# Interface mutations in a minibinder against ComK

The starting design was an 86-residue helical minibinder that lay with its second and third helices against competence protein ComK from Bacillaceae. All structures and outcomes described here were predicted computationally, and none has been verified by experiment.

Target sequence: MKTYRYVITCDTQMLTPAIHEQGGTIVQETTKTLHVYQTPLQIIEENCWRQGYATYKGRIDAARNMLNYQKRVPVVINGKDTACFPTHSPERHECAWVFASHISMLTEEPLSKKLATAVTWNGTRMPLNISLHTAEKQFNRTNNLLRFMQTSHAAN

Starting binder sequence: MSKLEKIIIELYKLVGEVADYIEKNEVNEEIYEKYINKLDEKKFEIDEVIYKEKDPFLLFAVDQVIDLVFDVEEDLFKQYKKNKKQ

The predicted pose of the binder on its target:
């Protein structure tokens, strides 16, 4: 573990749970990869209240009330362009968080598994370990939530 | 019946089977992996055909059944974790 507290920035592309016995998160940024002590969900929770005035739970509850998103709910970290979605239920150890503004394209690899890959604007390929339809659903829900928050005078 | 429509119906049936199993039985690791894999296989079948689909009713139906899949996957995981703690 190299870092105790990670601050989500406009360079943050993906938070991936570390598979190693040490745990934590592998953070993909535009130009580098970081290893941090926090779990992906801990990073999300801390950055929700650090970068705004609503907790993670408050933001989830708002999305449920306003858009009827019940499971695998996307999160807007700040109202400008920083929004992400979980790949799985956030309580699962394999759940990663993907930042929608960095995604140029969602595609299947020409491999036998047919799992989705996010291709970023800077050409980084990020395997998502979910089906392409699931990835597209989450991507669309995330962008819809961000747009809704921007037009409905959401607090940030 | 189109291929996509058959897949949607099969996935609804699978969701119901998983929900019924969880209600009546404990979920061990073998059962958890079995059902996750079956659900994933249906998602991959959807991906193979959905790009051709133009019928907005079927596209909506896919979105709806995937919400149910999210529900049962979470319930399946919660029951598995509950049993693992014991």
């Amino acid at each position: 573990m190299k870092t105790y507290r990670y601050v989500i920035t406009c360079d943050t592309q993906m938070l991936t749970p570390a598979i190693h016995e040490q745990g934590g998160t592998i953070v993909q940024e535009t130009t580098k990869t970081l290893h941090v002590y926090q779990t992906p969900l801990q990073i999300i929770e801390e950055n929700c209240w650090r970068q705004g005035y609503a907790t993670y739970k408050g933001r989830i509850d708002a999305a449920r009330n306003m858009l009827n998103y019940q499971k695998r709910v996307p999160v807007v970290i700040n109202g400008k362009d920083t929004a992400c979605f979980p790949t799985h239920s956030p309580e699962r150890h394999e759940c990663a968080w993907v930042f929608a503004s960095h995604i140029s394209m969602l595609t299947e690899e020409p491999l036998s598994k047919k799992l989705a890959t996010a291709v970023t604007w800077n050409g980084t390929r990020m395997p998502l370990n979910i089906s392409l339809h699931t990835a597209e659903k989450q991507f669309n829900r995330t962008n819809n939530l961000l747009r809704f928050m921007q037009t409905s005078h959401a607090a940030n | 019946m189109s291929k996509l429509e058959k897949i949607i119906i099969e996935l609804y049936k699978l969701v119901g089977e998983v929900a019924d199993y969880i209600e009546k039985n404990e979920v061990n690791e073998e059962i958890y992996e079995k059902y996750i894999n079956k659900l994933d296989e249906k998602k991959f079948e959807i991906d193979e055909v959905i790009y051709k689909e133009k019928d907005p009713f079927l596209l909506f139906a896919v979105d709806q059944v995937i919400d149910l899949v999210f529900d049962v996957e979470e319930d399946l995981f919660k029951q598995y974790k509950k049993n693992k703690k014991q």

Binder helix 2 met target K114, L115 and the stretch from S131 to H133. Helix 3 presented acidic and hydrophobic side chains to a basic surface formed by target K71, R72, R92 and K137. Each variant was made by mutating the incumbent, the best binder at that point.

## Charged contacts along both helices

The first variant combined D47S, E74D and F77L. Binder D47 had hydrogen-bonded to the backbone of target L132 and H133, E74 had formed a salt bridge with target K71, and F77 had rested on target R92. Predicted binding was greatly reduced, and the binder could not be placed reliably. Shortening these side chains may have loosened both helices, but their effects could not be separated.

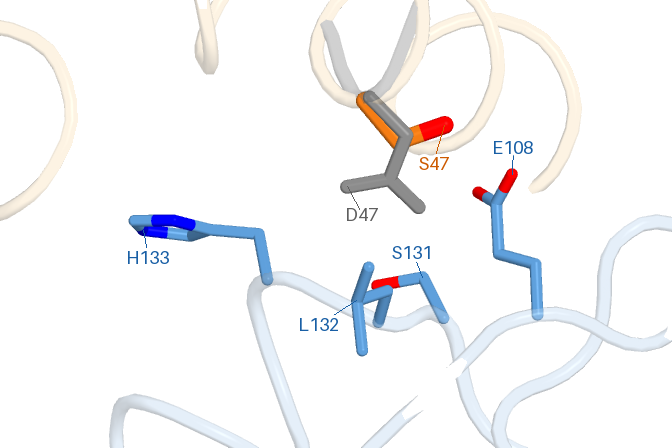
D47S, overlaid on the earlier pose near target E108, S131, L132 and H133, with the old side chain gray, the new one orange and target residues blue. Throughout, dashed lines are the polar contacts of just the one model drawn; the text goes by what most predictions agree on, which may be fewer bonds.

K43D reversed the charge of a helix 2 lysine that lay near the similarly charged target R72. In this background the mutation was predicted to be strongly deleterious. No dependable pose emerged, and the starting contacts did not explain why relieving an apparent repulsion was costly.

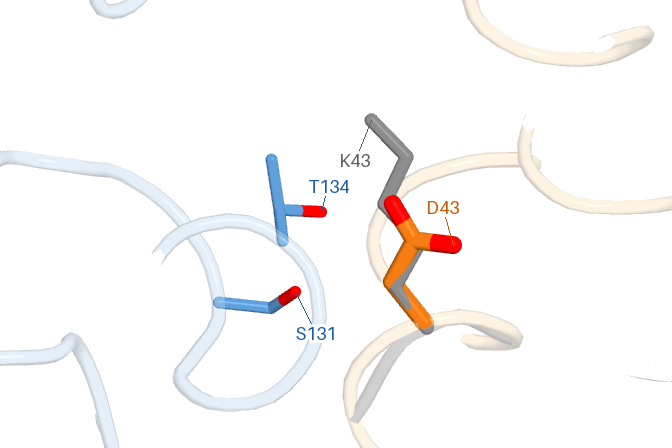
K43D, overlaid on the earlier pose beside target S131 and T134.

On helix 3, D63Y replaced an aspartate that formed a salt bridge with target K137. Predicted binding was sharply reduced, leaving the binding mode uncertain. The lost charge pair, the bulk of the ring, or both were probably responsible.

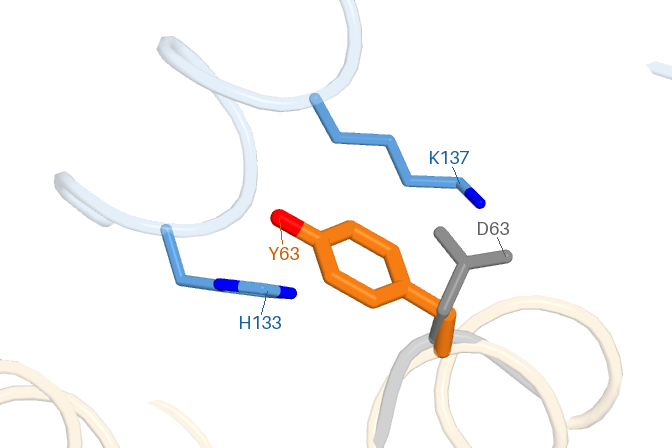
D63Y, superimposed on the earlier pose with target H133 and K137.

V62T, D67E and E73I were introduced together. Binder V62 had touched target H133, while D67 and E73 had paired with target K137 and R72, respectively. The set was predicted to be highly deleterious and gave no well-defined complex, so the starting design remained the incumbent. Removing the charge opposite target R72 was one plausible cause, although it was not tested alone.

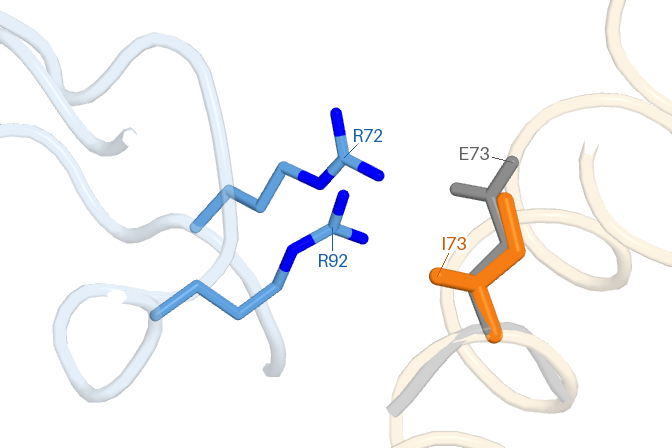
E73I, overlaid on the earlier pose near target R72 and R92.

## Hydrophobic positions and their neighbors

F70W enlarged a helix 3 aromatic residue that sat against target K71, R72, T134 and K137. Predicted binding was improved, and the variant became the incumbent. The tryptophan kept the contacts with the basic residues and reached target Q138 in place of T134. Its broader ring probably covered the long lysine and arginine side chains more effectively.

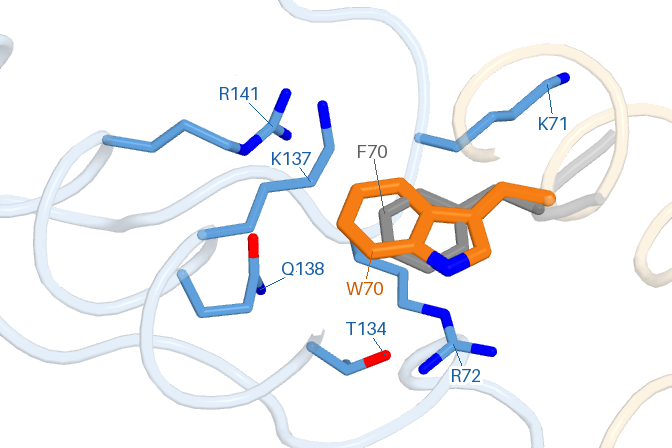
F70W among target K71, R72, T134, K137, Q138 and R141.

F44T altered the helix 2 phenylalanine, which in the new incumbent contacted target K114, L115 and S131. The result was a large reduction in predicted binding, with no reliable placement. A small, polar threonine was probably a poor partner for target L115, and its branching near the backbone is also unfavorable in helices.

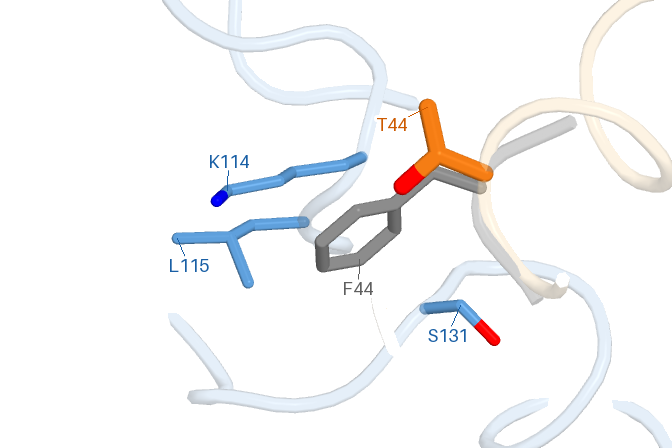
F44T beside target K114, L115 and S131.

V69A trimmed a helix 3 residue that had no persistent contact with the target. This was predicted to be deleterious. The alanine made no steady contact either, but binder I46 lost its packing against target H133, suggesting that the valine supported the interface indirectly.

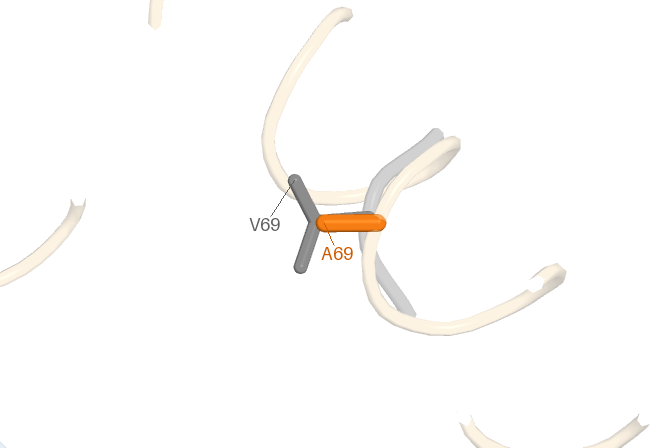
V69A, with no target residue near enough to be drawn.

F77M exchanged the helix 3 ring lying against target E91 and R92 for a flexible side chain. Predicted binding was greatly reduced. Methionine retained only the contact with target R92. Elsewhere, binder D63 gained a backbone hydrogen bond with target K137, and D47 was no longer close to target E108. Neither change compensated, perhaps because a flat ring fitted the target loop better.

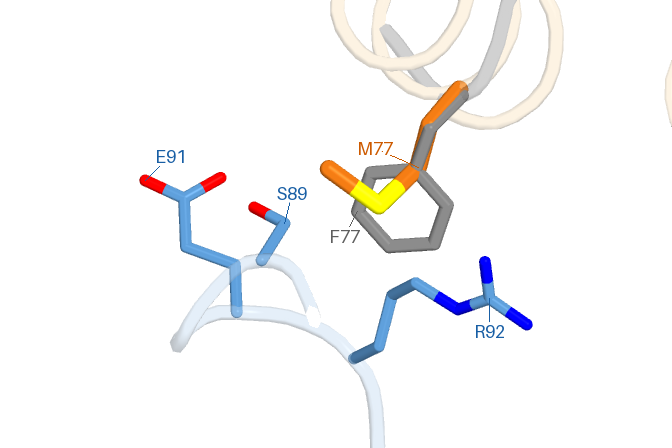
F77M next to target S89, E91 and R92.

I66Y changed a helix 3 isoleucine nestled against target H133 and K137. The mutation was predicted to be strongly deleterious, and the binder's position became uncertain. Tyrosine may have been too large for this central site.

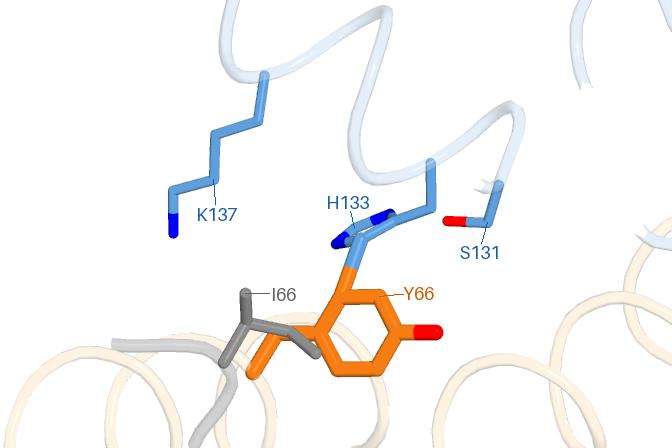
I66Y with target S131, H133 and K137.

The next variant carried N37A, F44L and D71S. Binder N37 had made no lasting target contact, F44 had lain against target K114, L115 and S131, and D71 had only grazed target K71. Predicted binding was improved, and all three mutations were carried forward. L44 touched only target S131, A37 and S71 remained peripheral, and W70 regained target T134. These contacts did not clearly explain the gain. Alanine and leucine both favor helices, which may have helped, but no single mutation could be credited.

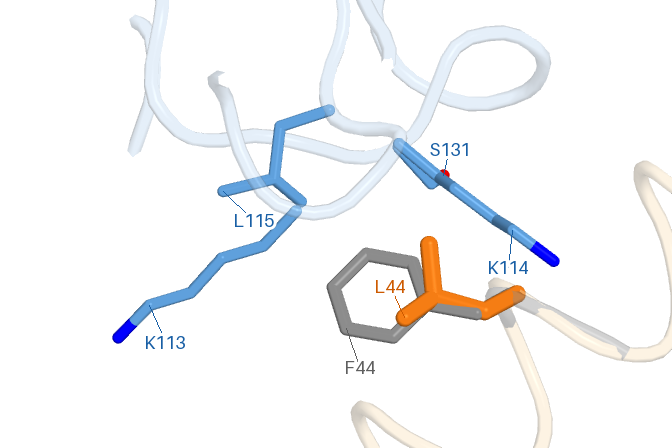
F44L near target K113, K114, L115 and S131.

## Polar contacts around target H133 and the basic surface

K43D was then made in this incumbent, where the lysine still lay near target R72. This time it was predicted to be beneficial, and it was retained. The aspartate hydrogen-bonded to target S131 and H133, with a backbone hydrogen bond and packing at H133 as well. Binder L44 gained contact with target L115, D47 packed against target H133, and E73 added a salt bridge to target R92. Binder V62 and W70 lost target H133 and T134, respectively. The intervening mutations may have seated helix 2 so that a short carboxylate could reach its hydrogen-bond partners.

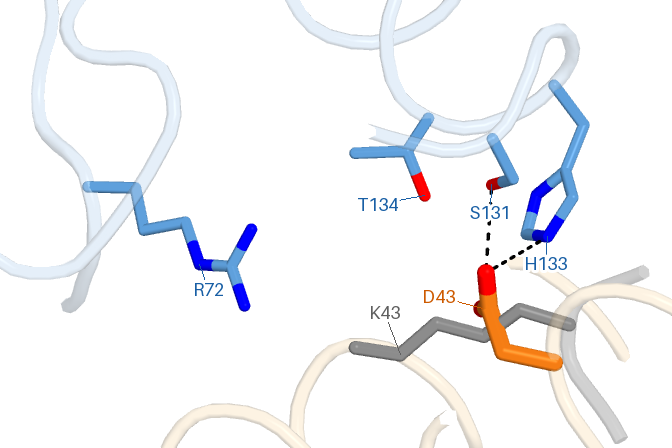
K43D among target R72, S131, H133 and T134.

Y32Q, D47Y and S71Q followed. Binder Y32 and S71 had marginal contact with target R92 and K71, respectively, whereas D47 bonded to the backbone of target L132 and H133 close to the acidic E108. Together the mutations greatly reduced predicted binding. Y47 hydrogen-bonded to target E108 and lay against K114 and S131 through H133, but the backbone bonds disappeared. Binder Q32 and Q71 made little or no contact. Binder D43 traded target H133 for T134, and D40 paired with target R92 while approaching the acidic E94. Disruption around target H133 was a likely cause, though D47Y was not isolated.

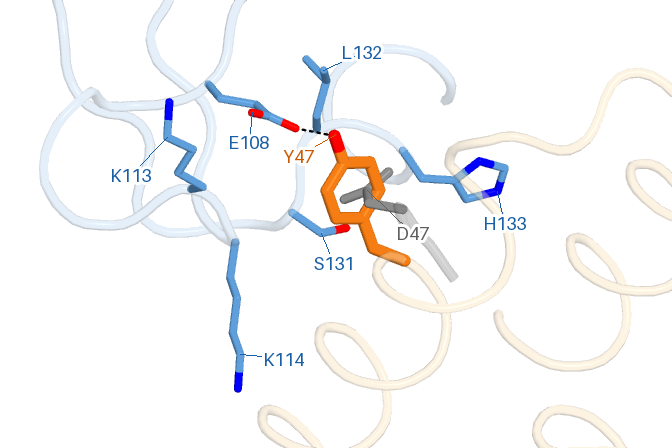
D47Y with target E108, K113, K114, S131, L132 and H133.

E74D alone shortened the glutamate that paired with target K71 near the acidic target E91. Predicted binding was essentially unchanged, and the incumbent was kept. The aspartate preserved the packing and salt bridge and added a hydrogen bond to target S89, while binder K78 came near the like charge of target K71. Either acid appeared adequate here.

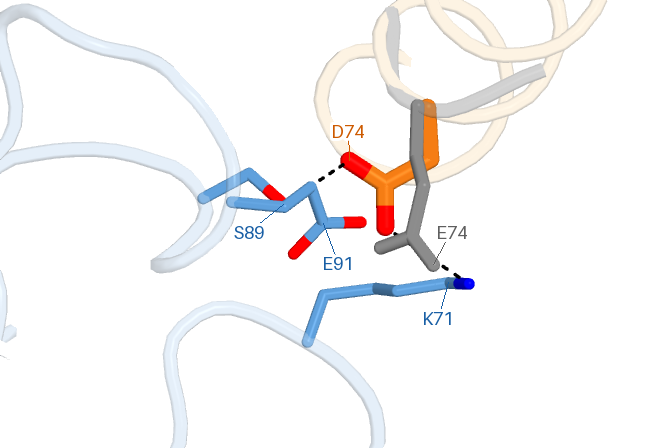
E74D beside target K71, S89 and E91.

Another variant combined D43E, W70Y and F77L. Binder D43 had bonded to target S131 and H133, W70 had covered target K71, R72, K137 and Q138, and F77 had met target E91 and R92. The combination was predicted to be severely deleterious and yielded no trustworthy pose. A longer acid and smaller packing groups may have fitted less well, but their individual roles were unresolved.

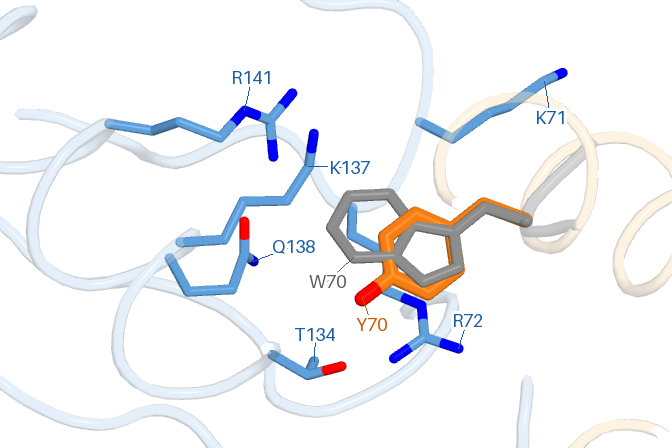
W70Y, overlaid on the earlier pose among target K71, R72, T134, K137, Q138 and R141.

D47Y, D67K and E73R replaced three binder acids. D47 had engaged target L132 and H133, D67 had paired with target K137, and E73 had bridged target R72 and R92. Predicted binding was much reduced, and no arrangement was modelled with confidence. Placing positive charges opposite basic residues probably caused repulsion, possibly compounded by loss of the backbone bonds from binder D47.

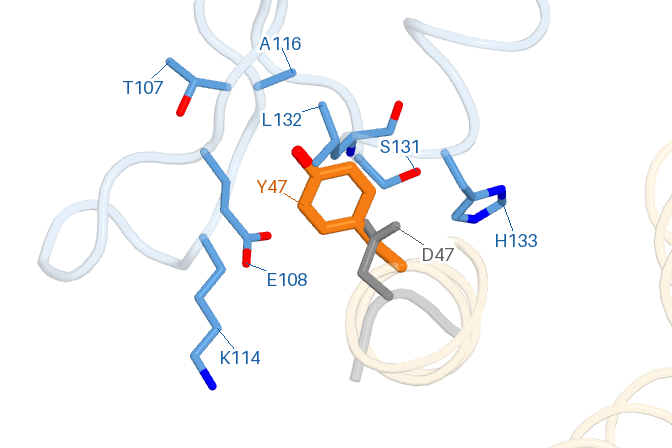
D47Y, superimposed on the earlier pose near target residues including E108, K114, S131, L132 and H133.

## The interface as a whole

The best design carried N37A, K43D, F44L, F70W and D71S. Its predicted binding was greatly improved over the start, and its interface was modelled with confidence.

Final binder sequence: MSKLEKIIIELYKLVGEVADYIEKNEVNEEIYEKYIAKLDEKDLEIDEVIYKEKDPFLLFAVDQVIDLVWSVEEDLFKQYKKNKKQ

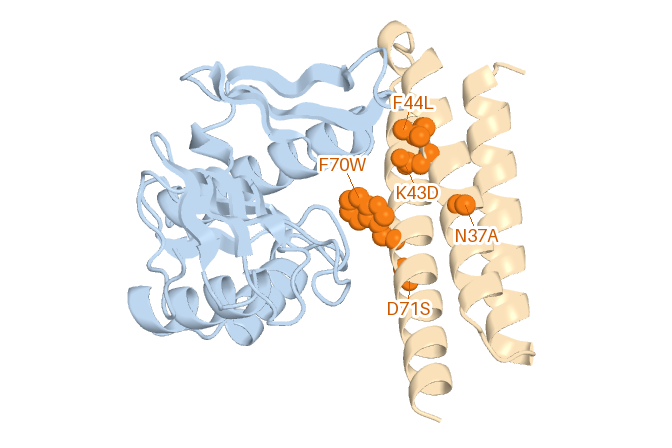
The final complex, with the target pale blue, the binder pale orange and side chains that differ from the start shown as orange spheres.

On binder helix 2, the predictions favored aspartates at 43 and 47 to hydrogen-bond with target S131 through H133, supported by hydrophobic residues at 44 and 46. The benefit of D43 depended on context, appearing only once the other retained mutations were present. On helix 3, they favored acids at 63 and 67 facing target K137, an acid at 73 facing target R72 and R92, and either acid at 74 facing target K71. Among these charges, the preferred binder packing residues were isoleucine at 66, tryptophan at 70 and phenylalanine at 77, with valine at 69 as apparent support.

The predictions disfavored tyrosine at binder positions 63 and 66, threonine at 44, alanine at 69 and methionine at 77. Replacing binder D47, placing leucine at 77, and putting positive charges at 67 and 73 also appeared best avoided, although that evidence came only from combined mutations.